Q: An arginine on a strand of the target, a bacterial ester cyclase, lies close to an arginine of the antibody Fv designed against it. What surrounds this meeting of positive charges?

Target: MMSSSRNAEIVRDYHERVWVLDDLTAIDEHWSPSASVAVTGFDSSTLDAIRADAERYRGAFIDVDAQILDIIAEGDKVALHWRTSGRHVGPYGSVGATGRVITMEGMDIFRLADGLIVDCQSLWDGLSVYEQLGVLQYPE

Starting design: VH: QVQLQQWGAGLLKPSETLSLTCAVYGGSIDDNRWSWIRQPPGKGLEWIGEINQGGITLYNPSLKSRVTMSVDTSKNQFSLKVSSVTAADTAVYFCARAKRGMIAMDVWGKGTTVTVSS VL: QSVLTQPPSASGTPGQRVSISCSGSSSNGKIVFVWWYQQLPGTAPKLLIFNKNNRPSGVPDRFSGSKSGTSASLAISGLRSEDEADYYCAAVFIGSPDTVFGTGTKVTVL

Predicted structure:
């Protein structure tokens, strides 16, 4: 059994390598092959979907600045509070490049077993991103 | 090492079109983002705009109606046009490179002095 | 004027620390990216600091930057006569595509 401190180190290394260093091999190194990830309101995704999402994000944004704001480990879980900024230069879903700079913030809860990530729950503020991209009009 | 060489007509009359060209040496125009910046005599820097490898442009809103930027990939060059110039457009004009993945402009041309007669 | 305001001048003696502010307004929102240029007389600007506090190769570590909310700052420690130049911040604000240059600061070494 890995300690909570070691689990936090694994999550920190994963996050930095994928989102700061553009090293997608960290996905294969840190995730269980059968792991799943869920985003609020959607079904679980596979590792191939996680990699595809990372690639789509990297295609949509440049000058990415990814920060860990806080990391808390207890038992087999790690909670990660993150903030990521970037310039929108490629397709983001149905939204074509706007050139706008955005900041998004969210939280992930990872579960680990035997030093591998086995699932992740992710929550982040998608409406704020669309507002920053100029494609959302708030009601009065 | 990327180097930028720029040229264009330095003396214009009001209402003419300013046209400047910047050639890229030691790198491919397709890999980076390209900018124009100007500096009136004794004044600060003003961003004019940026063009990327796909021809997507971002222009300073105060100049947008008069500015056109383009890329010629076959010549490894990018260009600036500013229409309907006035004396207020008198400045040193710089071309610059923003390295792929980097928002800051890290390589600059030496500048071209453009004077618009009053 | 641009929305990024710098003091028009700053001065110090050799060895002192000089700080240059770069202030936006609340109407612009937060600064997401900031970088700094040094411009010697008659020359093109030279990139000094990027991504708030990263230095290109060849820029000494006595130059440092910081960012907080709508403002940024450049510090020059151990001031030297060769630091006499104009200094410009540049930034992109949240939700904007535009690069904005600061008004510029002339640093004088006394």
């Amino acid at each position: 059994m890995m300690s909570s401190s070691r689990n936090a180190e694994i999550v920190r290394d994963y996050h930095e390598r994928v989102w700061v260093l553009d090293d997608l091999t960290a996905i294969d190194e840190h995730w269980s092959p059968s792991a799943s990830v869920a985003v609020t309101g959607f079904d679980s995704s596979t590792l191939d979907a996680i990699r595809a999402d990372a690639e789509r994000y990297r295609g949509a944004f440049i000058d990415v600045d990814a920060q860990i704001l806080d990391i808390i480990a207890e038992g087999d879980k790690v909670a990660l509070h993150w903030r990521t900024s970037g310039r929108h230069v490629g397709p983001y879903g149905s939204v074509g490049a706007t050139g706008r700079v955005i900041t998004m913030e969210g939280m992930d809860i990872f579960r680990l077993a035997d030093g591998l990530i086995v699932d992740c729950q992710s929550l982040w503020d998608g409406l704020s991103v669309y507002e920053q991209l100029g494609v959302l009009q708030y009601p009065e | 090492q990327v180097q930028l060489q720029q040229w264009g007509a330095g003396l214009l009359k009001p209402s003419e079109t300013l046209s400047l060209t910047c050639a890229v040496y030691g790198g491919s125009i397709d890999d980076n983002r390209w900018s124009w910046i100007r500096q009136p005599p004794g004044k600060g820097l003003e961003w004019i705009g940026e063009i990327n490898q796909g021809g997507i442009t971002l222009y300073n809103p105060s100049l947008k109606s008069r500015v056109t930027m383009s890329v010629d990939t076959s010549k490894n060059q990018f260009s600036l046009k500013v229409s309907s110039v006035t004396a207020a457009d008198t400045a040193v004009y710089f071309c610059a490179r923003a390295k792929r993945g980097m928002i800051a402009m890290d390589v600059w041309g030496k500048g071209t002095t453009v004077t618009v007669s009053s | 004027q641009s929305v990024l305001t710098q003091p028009p001048s700053a001065s110090g003696t050799p060895g002192q620390r000089v700080s240059i502010s770069c202030s936006g307004s609340s109407s612009n929102g937060k600064i997401v990216f900031v970088w700094w240029y040094q411009q010697l007389p008659g020359t093109a600007p030279k990139l000094l600091i990027f991504n708030k506090n990263n230095r290109p190769s060849g820029v000494p570590d006595r130059f440092s930057g910081s960012k907080s909310g709508t403002s940024a700052s450049l510090a020059i420690s151990g001031l030297r006569s060769e630091d006499e130049a104009d200094y410009y911040c540049a930034a992109v604000f949240i939700g904007s595509p535009d690069t904005v240059f600061g008004t510029g600061t002339k640093v004088t070494v006394l």

A: The structures and the effect of each mutation are computed predictions, not measurements. Numbering is sequential along each chain; antibody residues carry VH or VL, and the rest are the target's.

The arginines are Arg87 and VH Arg33. Nearby, VH Ile103 rests against Asp63 and Arg87, while VL Phe33 covers Asp63, Ser85, Gly86 and Val101. In CDR-L3, VL Gly95 and VL Ser96 pair their backbones with that of Val101.

Q: For binding, is VL S96V an improvement or a regression from the start?

A: A predicted regression. VL Ser96 hydrogen-bonds to Val101 through the main chain. Valine branches close to the backbone and may suit this loop's shape less well, but the variant cannot be placed reliably on the target, so its contacts are unknown.

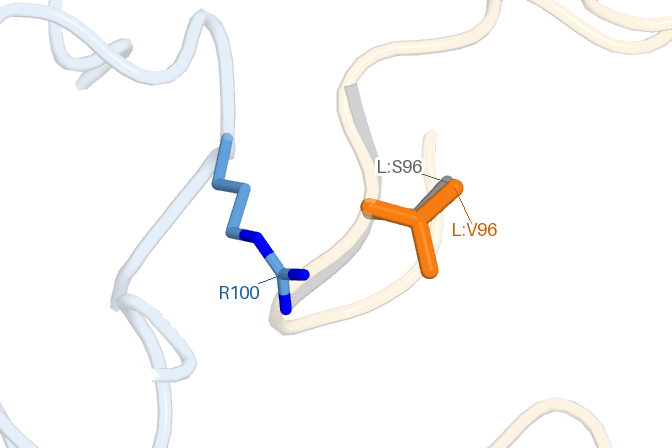
VL S96V beside Arg100, with the old side chain in gray, the new one in orange and the target in blue. These views use one predicted model apiece and draw its polar contacts as dashes; the text counts only contacts that most of the models share.

Q: Should I expect VL F33K to boost binding?

A: No, expect a steep decline. The phenylalanine in CDR-L1 spreads its ring across the patch from Asp63 to Val101. The lysine variant's position is uncertain, but a flexible, charged chain is probably a poor substitute for that broad, nonpolar face.

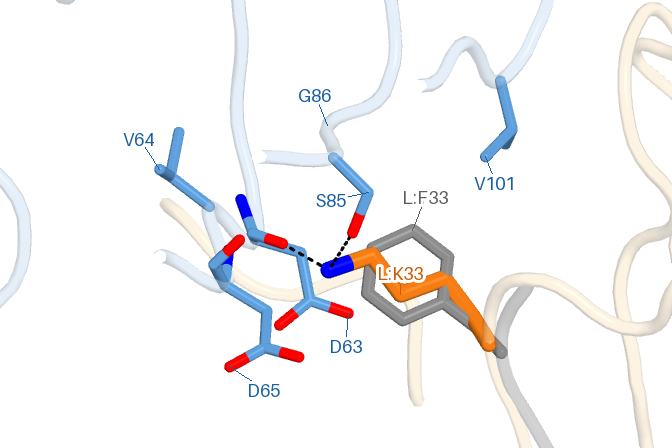
VL F33K with Asp63, Ser85, Gly86 and Val101.

Q: How does VH G101S stack up against the starting design?

A: Ahead of it in predicted binding, so it becomes the current lead. The glycine in CDR-H3 only grazes Ile62 and Asp63, and serine only grazes Asp63. Contacts don't explain the gain, though serine may steady the loop by limiting its flexibility.

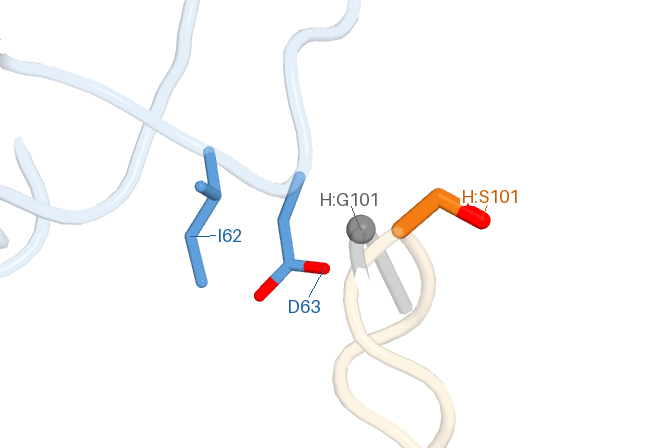
VH G101S near Ile62 and Asp63.

Q: Suppose I claim that adding VH I56L makes a better binder. Do you agree?

A: Yes, it is predicted to bind better, and the mutation is kept. In CDR-H2, isoleucine brushes Ala97, whereas leucine settles against Val89. Branching farther from the backbone may help it reach that nonpolar side chain. The gain comes even though VH Met102 and VH Ile103 lose their backbone hydrogen bonds to Asp63, and VH Ile103 stops resting on Arg87.

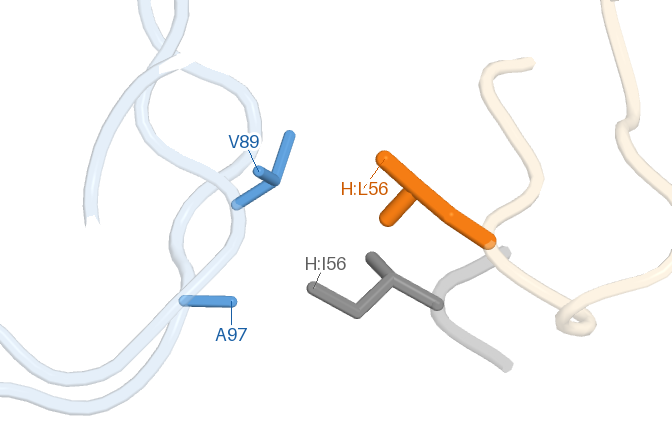
VH I56L with Val89 and Ala97.

Q: What does VL G95Y do to affinity?

A: It sharply reduces predicted affinity. VL Gly95 makes backbone hydrogen bonds with Arg100 and Val101. No dependable arrangement emerges for the tyrosine variant, so it is only an inference that this close approach needs glycine's small size or backbone freedom.

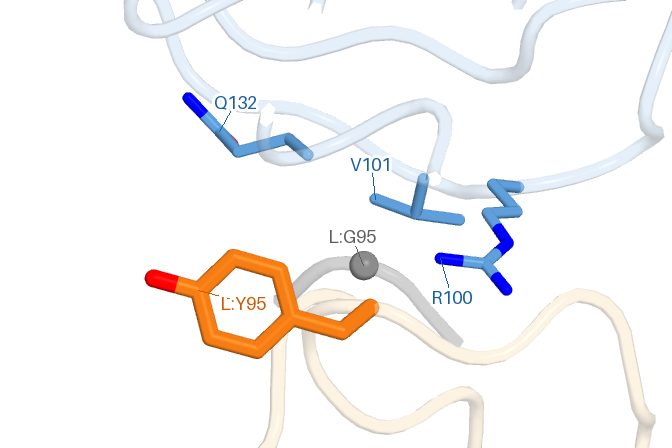
VL G95Y with Arg100, Val101 and Gln132.

Q: How does VL F33H look for binding?

A: Poor, with a large predicted loss. In the current lead, VL Phe33 leans on Val101. Histidine keeps a ring, but a smaller, more polar one that may suit this surface less well. The modelled complex is too uncertain to show what it touches.

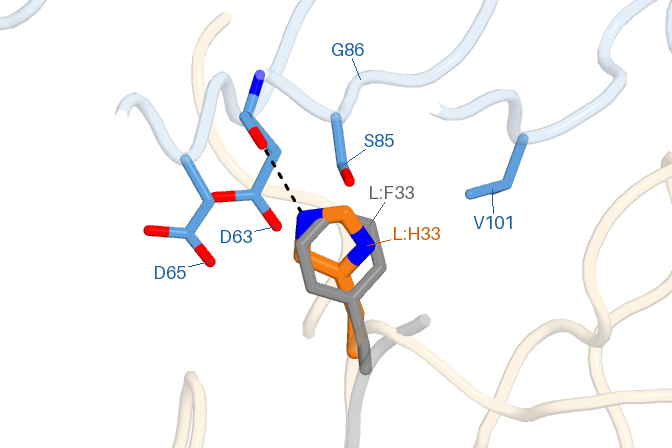
VL F33H with Asp63, Ser85, Gly86 and Val101.

Q: Is VH N52L an improvement or a regression over the current lead?

A: A predicted improvement, and it is carried forward with VH G101S and VH I56L. The asparagine in CDR-H2 has no consistent target contact, and leucine only skims Arg87 and Val89. Elsewhere, VH Ile103 regains its backbone hydrogen bond to Asp63 and VL Phe33 lies against Gly86 again, so the benefit may be indirect, through better seating of other loops.

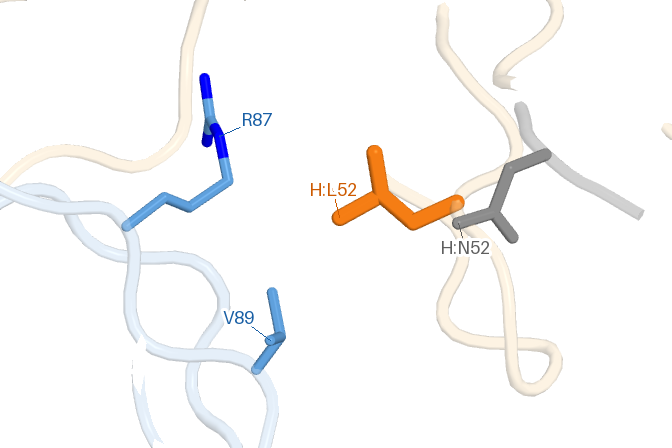
VH N52L near Arg87 and Val89.

Q: Should I expect a boost from VH L58N?

A: No, expect weaker binding. This CDR-H2 leucine lightly touches Arg87 and Gly99; asparagine does likewise and also brushes Thr98. VH Glu50 gains a salt bridge with Arg87 and VH Arg33 meets Ile62, but VL Phe33 leaves Gly86. These mixed changes give no clear cause, and they show that a new salt bridge need not improve a design.

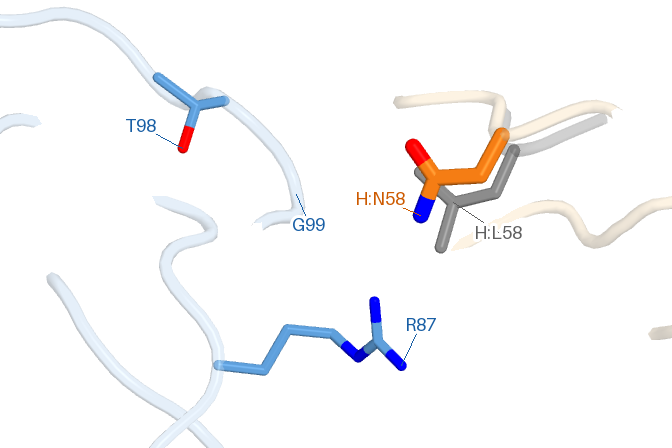
VH L58N with Arg87, Thr98 and Gly99.

Q: How does VH S101P compare with the current lead?

A: It falls behind in predicted binding. Serine and proline both make only slight contact with Asp63. However, VH Ile103 loses its backbone hydrogen bond to Asp63, and VL Phe33 lifts off Ser85 and Gly86. Proline's rigid ring may hold CDR-H3 in a less suitable shape than serine allows.

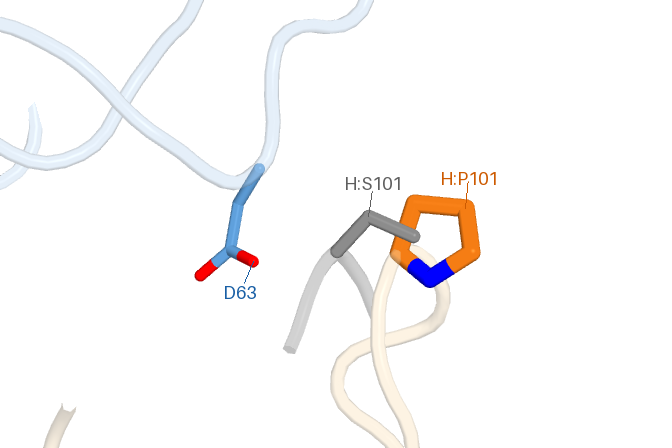
VH S101P beside Asp63.

Q: Agree or disagree: the VH I103L variant binds better than the current lead?

A: Disagree; it is predicted to bind worse. Leucine still sits against Asp63 but lacks isoleucine's backbone hydrogen bond to it. VL Phe33 also loses Ser85 and Gly86, while VH Arg33 moves away from Arg87. Isoleucine's branching may help position CDR-H3 in a way that its isomer cannot.

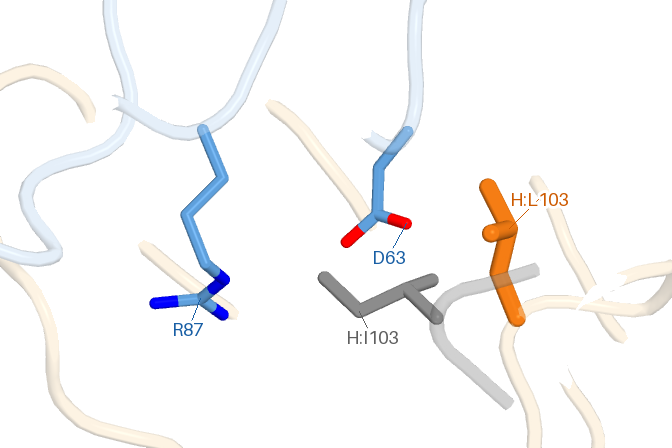
VH I103L with Asp63 and Arg87.

Q: What does VL G95Y do to affinity now that VH Leu52 is present?

A: It greatly lowers predicted affinity here too. Tyrosine keeps the backbone pairing with Val101 but loses glycine's hydrogen bond to Arg100. It lies against Gln132, while VL Ile94 shifts from Gln132 to Ile102. The bulky ring seems to rearrange CDR-L3 at a cost its new contact doesn't repay.

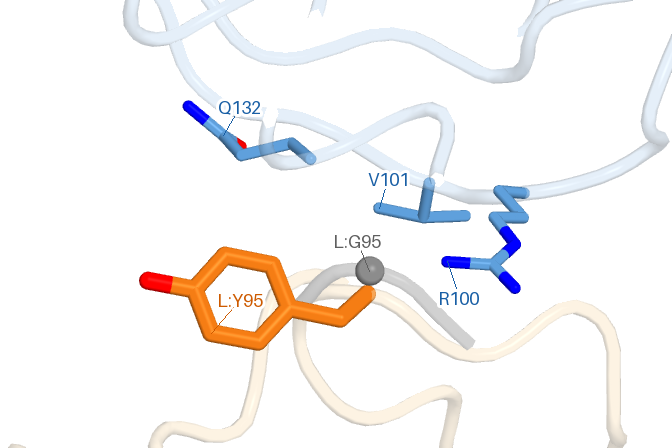
VL G95Y alongside Arg100, Val101 and Gln132.

Q: How does VH R33N look?

A: Unfavorable; modelled binding deteriorates. In the current lead, this CDR-H1 arginine forms a salt bridge with Asp63 despite being near Arg87. Asparagine offers Asp63 a neutral hydrogen bond instead, and the negative VH Glu50 ends up near that negative residue. VH Leu52 gains contact with Ile62 and Arg87, but VH Ile103 loses its hydrogen bond to Asp63, and VL Phe33 loses Asp63 and Gly86. The salt bridge appears worth the nearby repulsion.

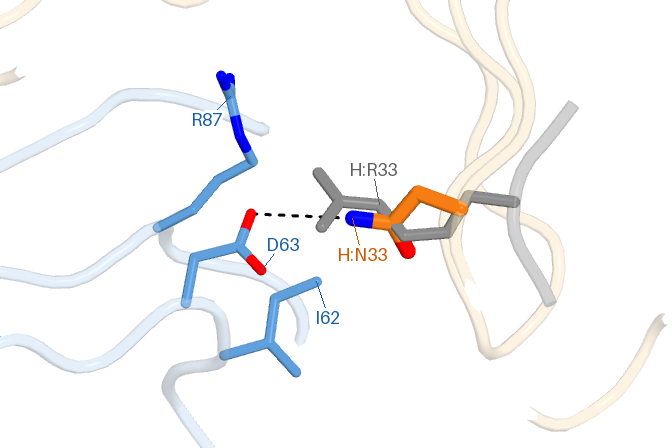
VH R33N with Ile62, Asp63 and Arg87.

Q: Made on the current lead, is VL F33K an improvement or a regression?

A: A large predicted regression. Lysine hydrogen-bonds to the backbone of Asp63, but the ring's packing against Asp63, Ser85, Gly86 and Val101 is gone. VH Ile103 also loses its hold on Asp63. As with histidine, a polar side chain seems unable to replace phenylalanine's nonpolar face.

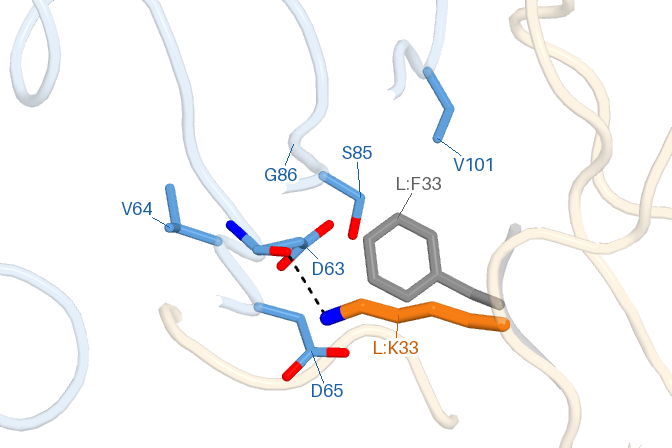
VL F33K alongside Asp63, Ser85, Gly86 and Val101.

Q: Should I expect VH R33L to strengthen binding?

A: No, a decline is predicted. Leucine removes the positive charge near Arg87, but gives up the salt bridge with Asp63 and only grazes Ile62. VH Gln53 gains contact with Val89, while VL Phe33 loses Gly86. Both neutral replacements fall short, which suggests that the charge pairing matters.

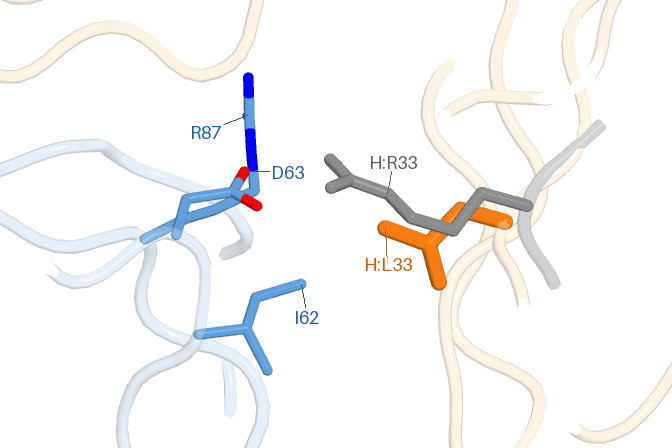
VH R33L with Ile62, Asp63 and Arg87.

Q: Which variant ranks highest overall?

A: The one combining VH G101S, VH I56L and VH N52L. Its predicted binding is far better than the start's, with moderate confidence in the modelled interface.

Its sequence is: VH: QVQLQQWGAGLLKPSETLSLTCAVYGGSIDDNRWSWIRQPPGKGLEWIGEILQGGLTLYNPSLKSRVTMSVDTSKNQFSLKVSSVTAADTAVYFCARAKRSMIAMDVWGKGTTVTVSS VL: QSVLTQPPSASGTPGQRVSISCSGSSSNGKIVFVWWYQQLPGTAPKLLIFNKNNRPSGVPDRFSGSKSGTSASLAISGLRSEDEADYYCAAVFIGSPDTVFGTGTKVTVL

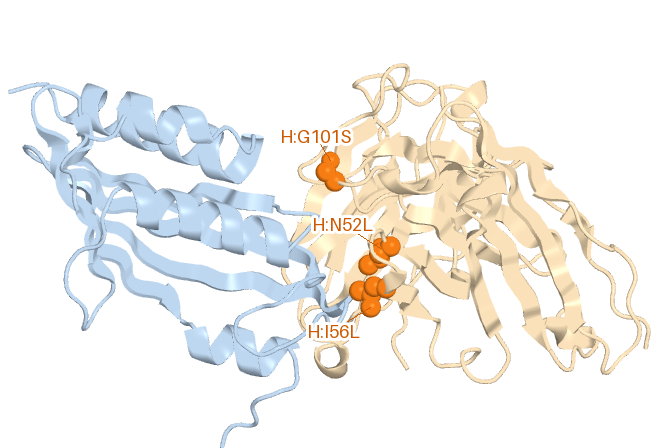
The whole final complex, with the target in pale blue, the antibody in pale orange and the side chains that differ from the start as orange spheres.

Q: What does this target want from a binder?

A: The predictions favor a broad, nonpolar ring at VL Phe33, covering Asp63, Ser85, Gly86 and Val101, with small residues at VL Gly95 and VL Ser96 pairing backbones with Val101. Around Asp63, they favor the positive charge of VH Arg33, the shape and backbone hydrogen bond of VH Ile103, and VH Ser101 over glycine or proline. Near Val89, they favor the nonpolar VH Leu52 and VH Leu56, with VH Leu58 preferred to asparagine beside Gly99.

They argue against lysine or histidine in place of the VL ring, added bulk where CDR-L3 pairs with the target, and neutralizing VH Arg33 merely because Arg87 is close.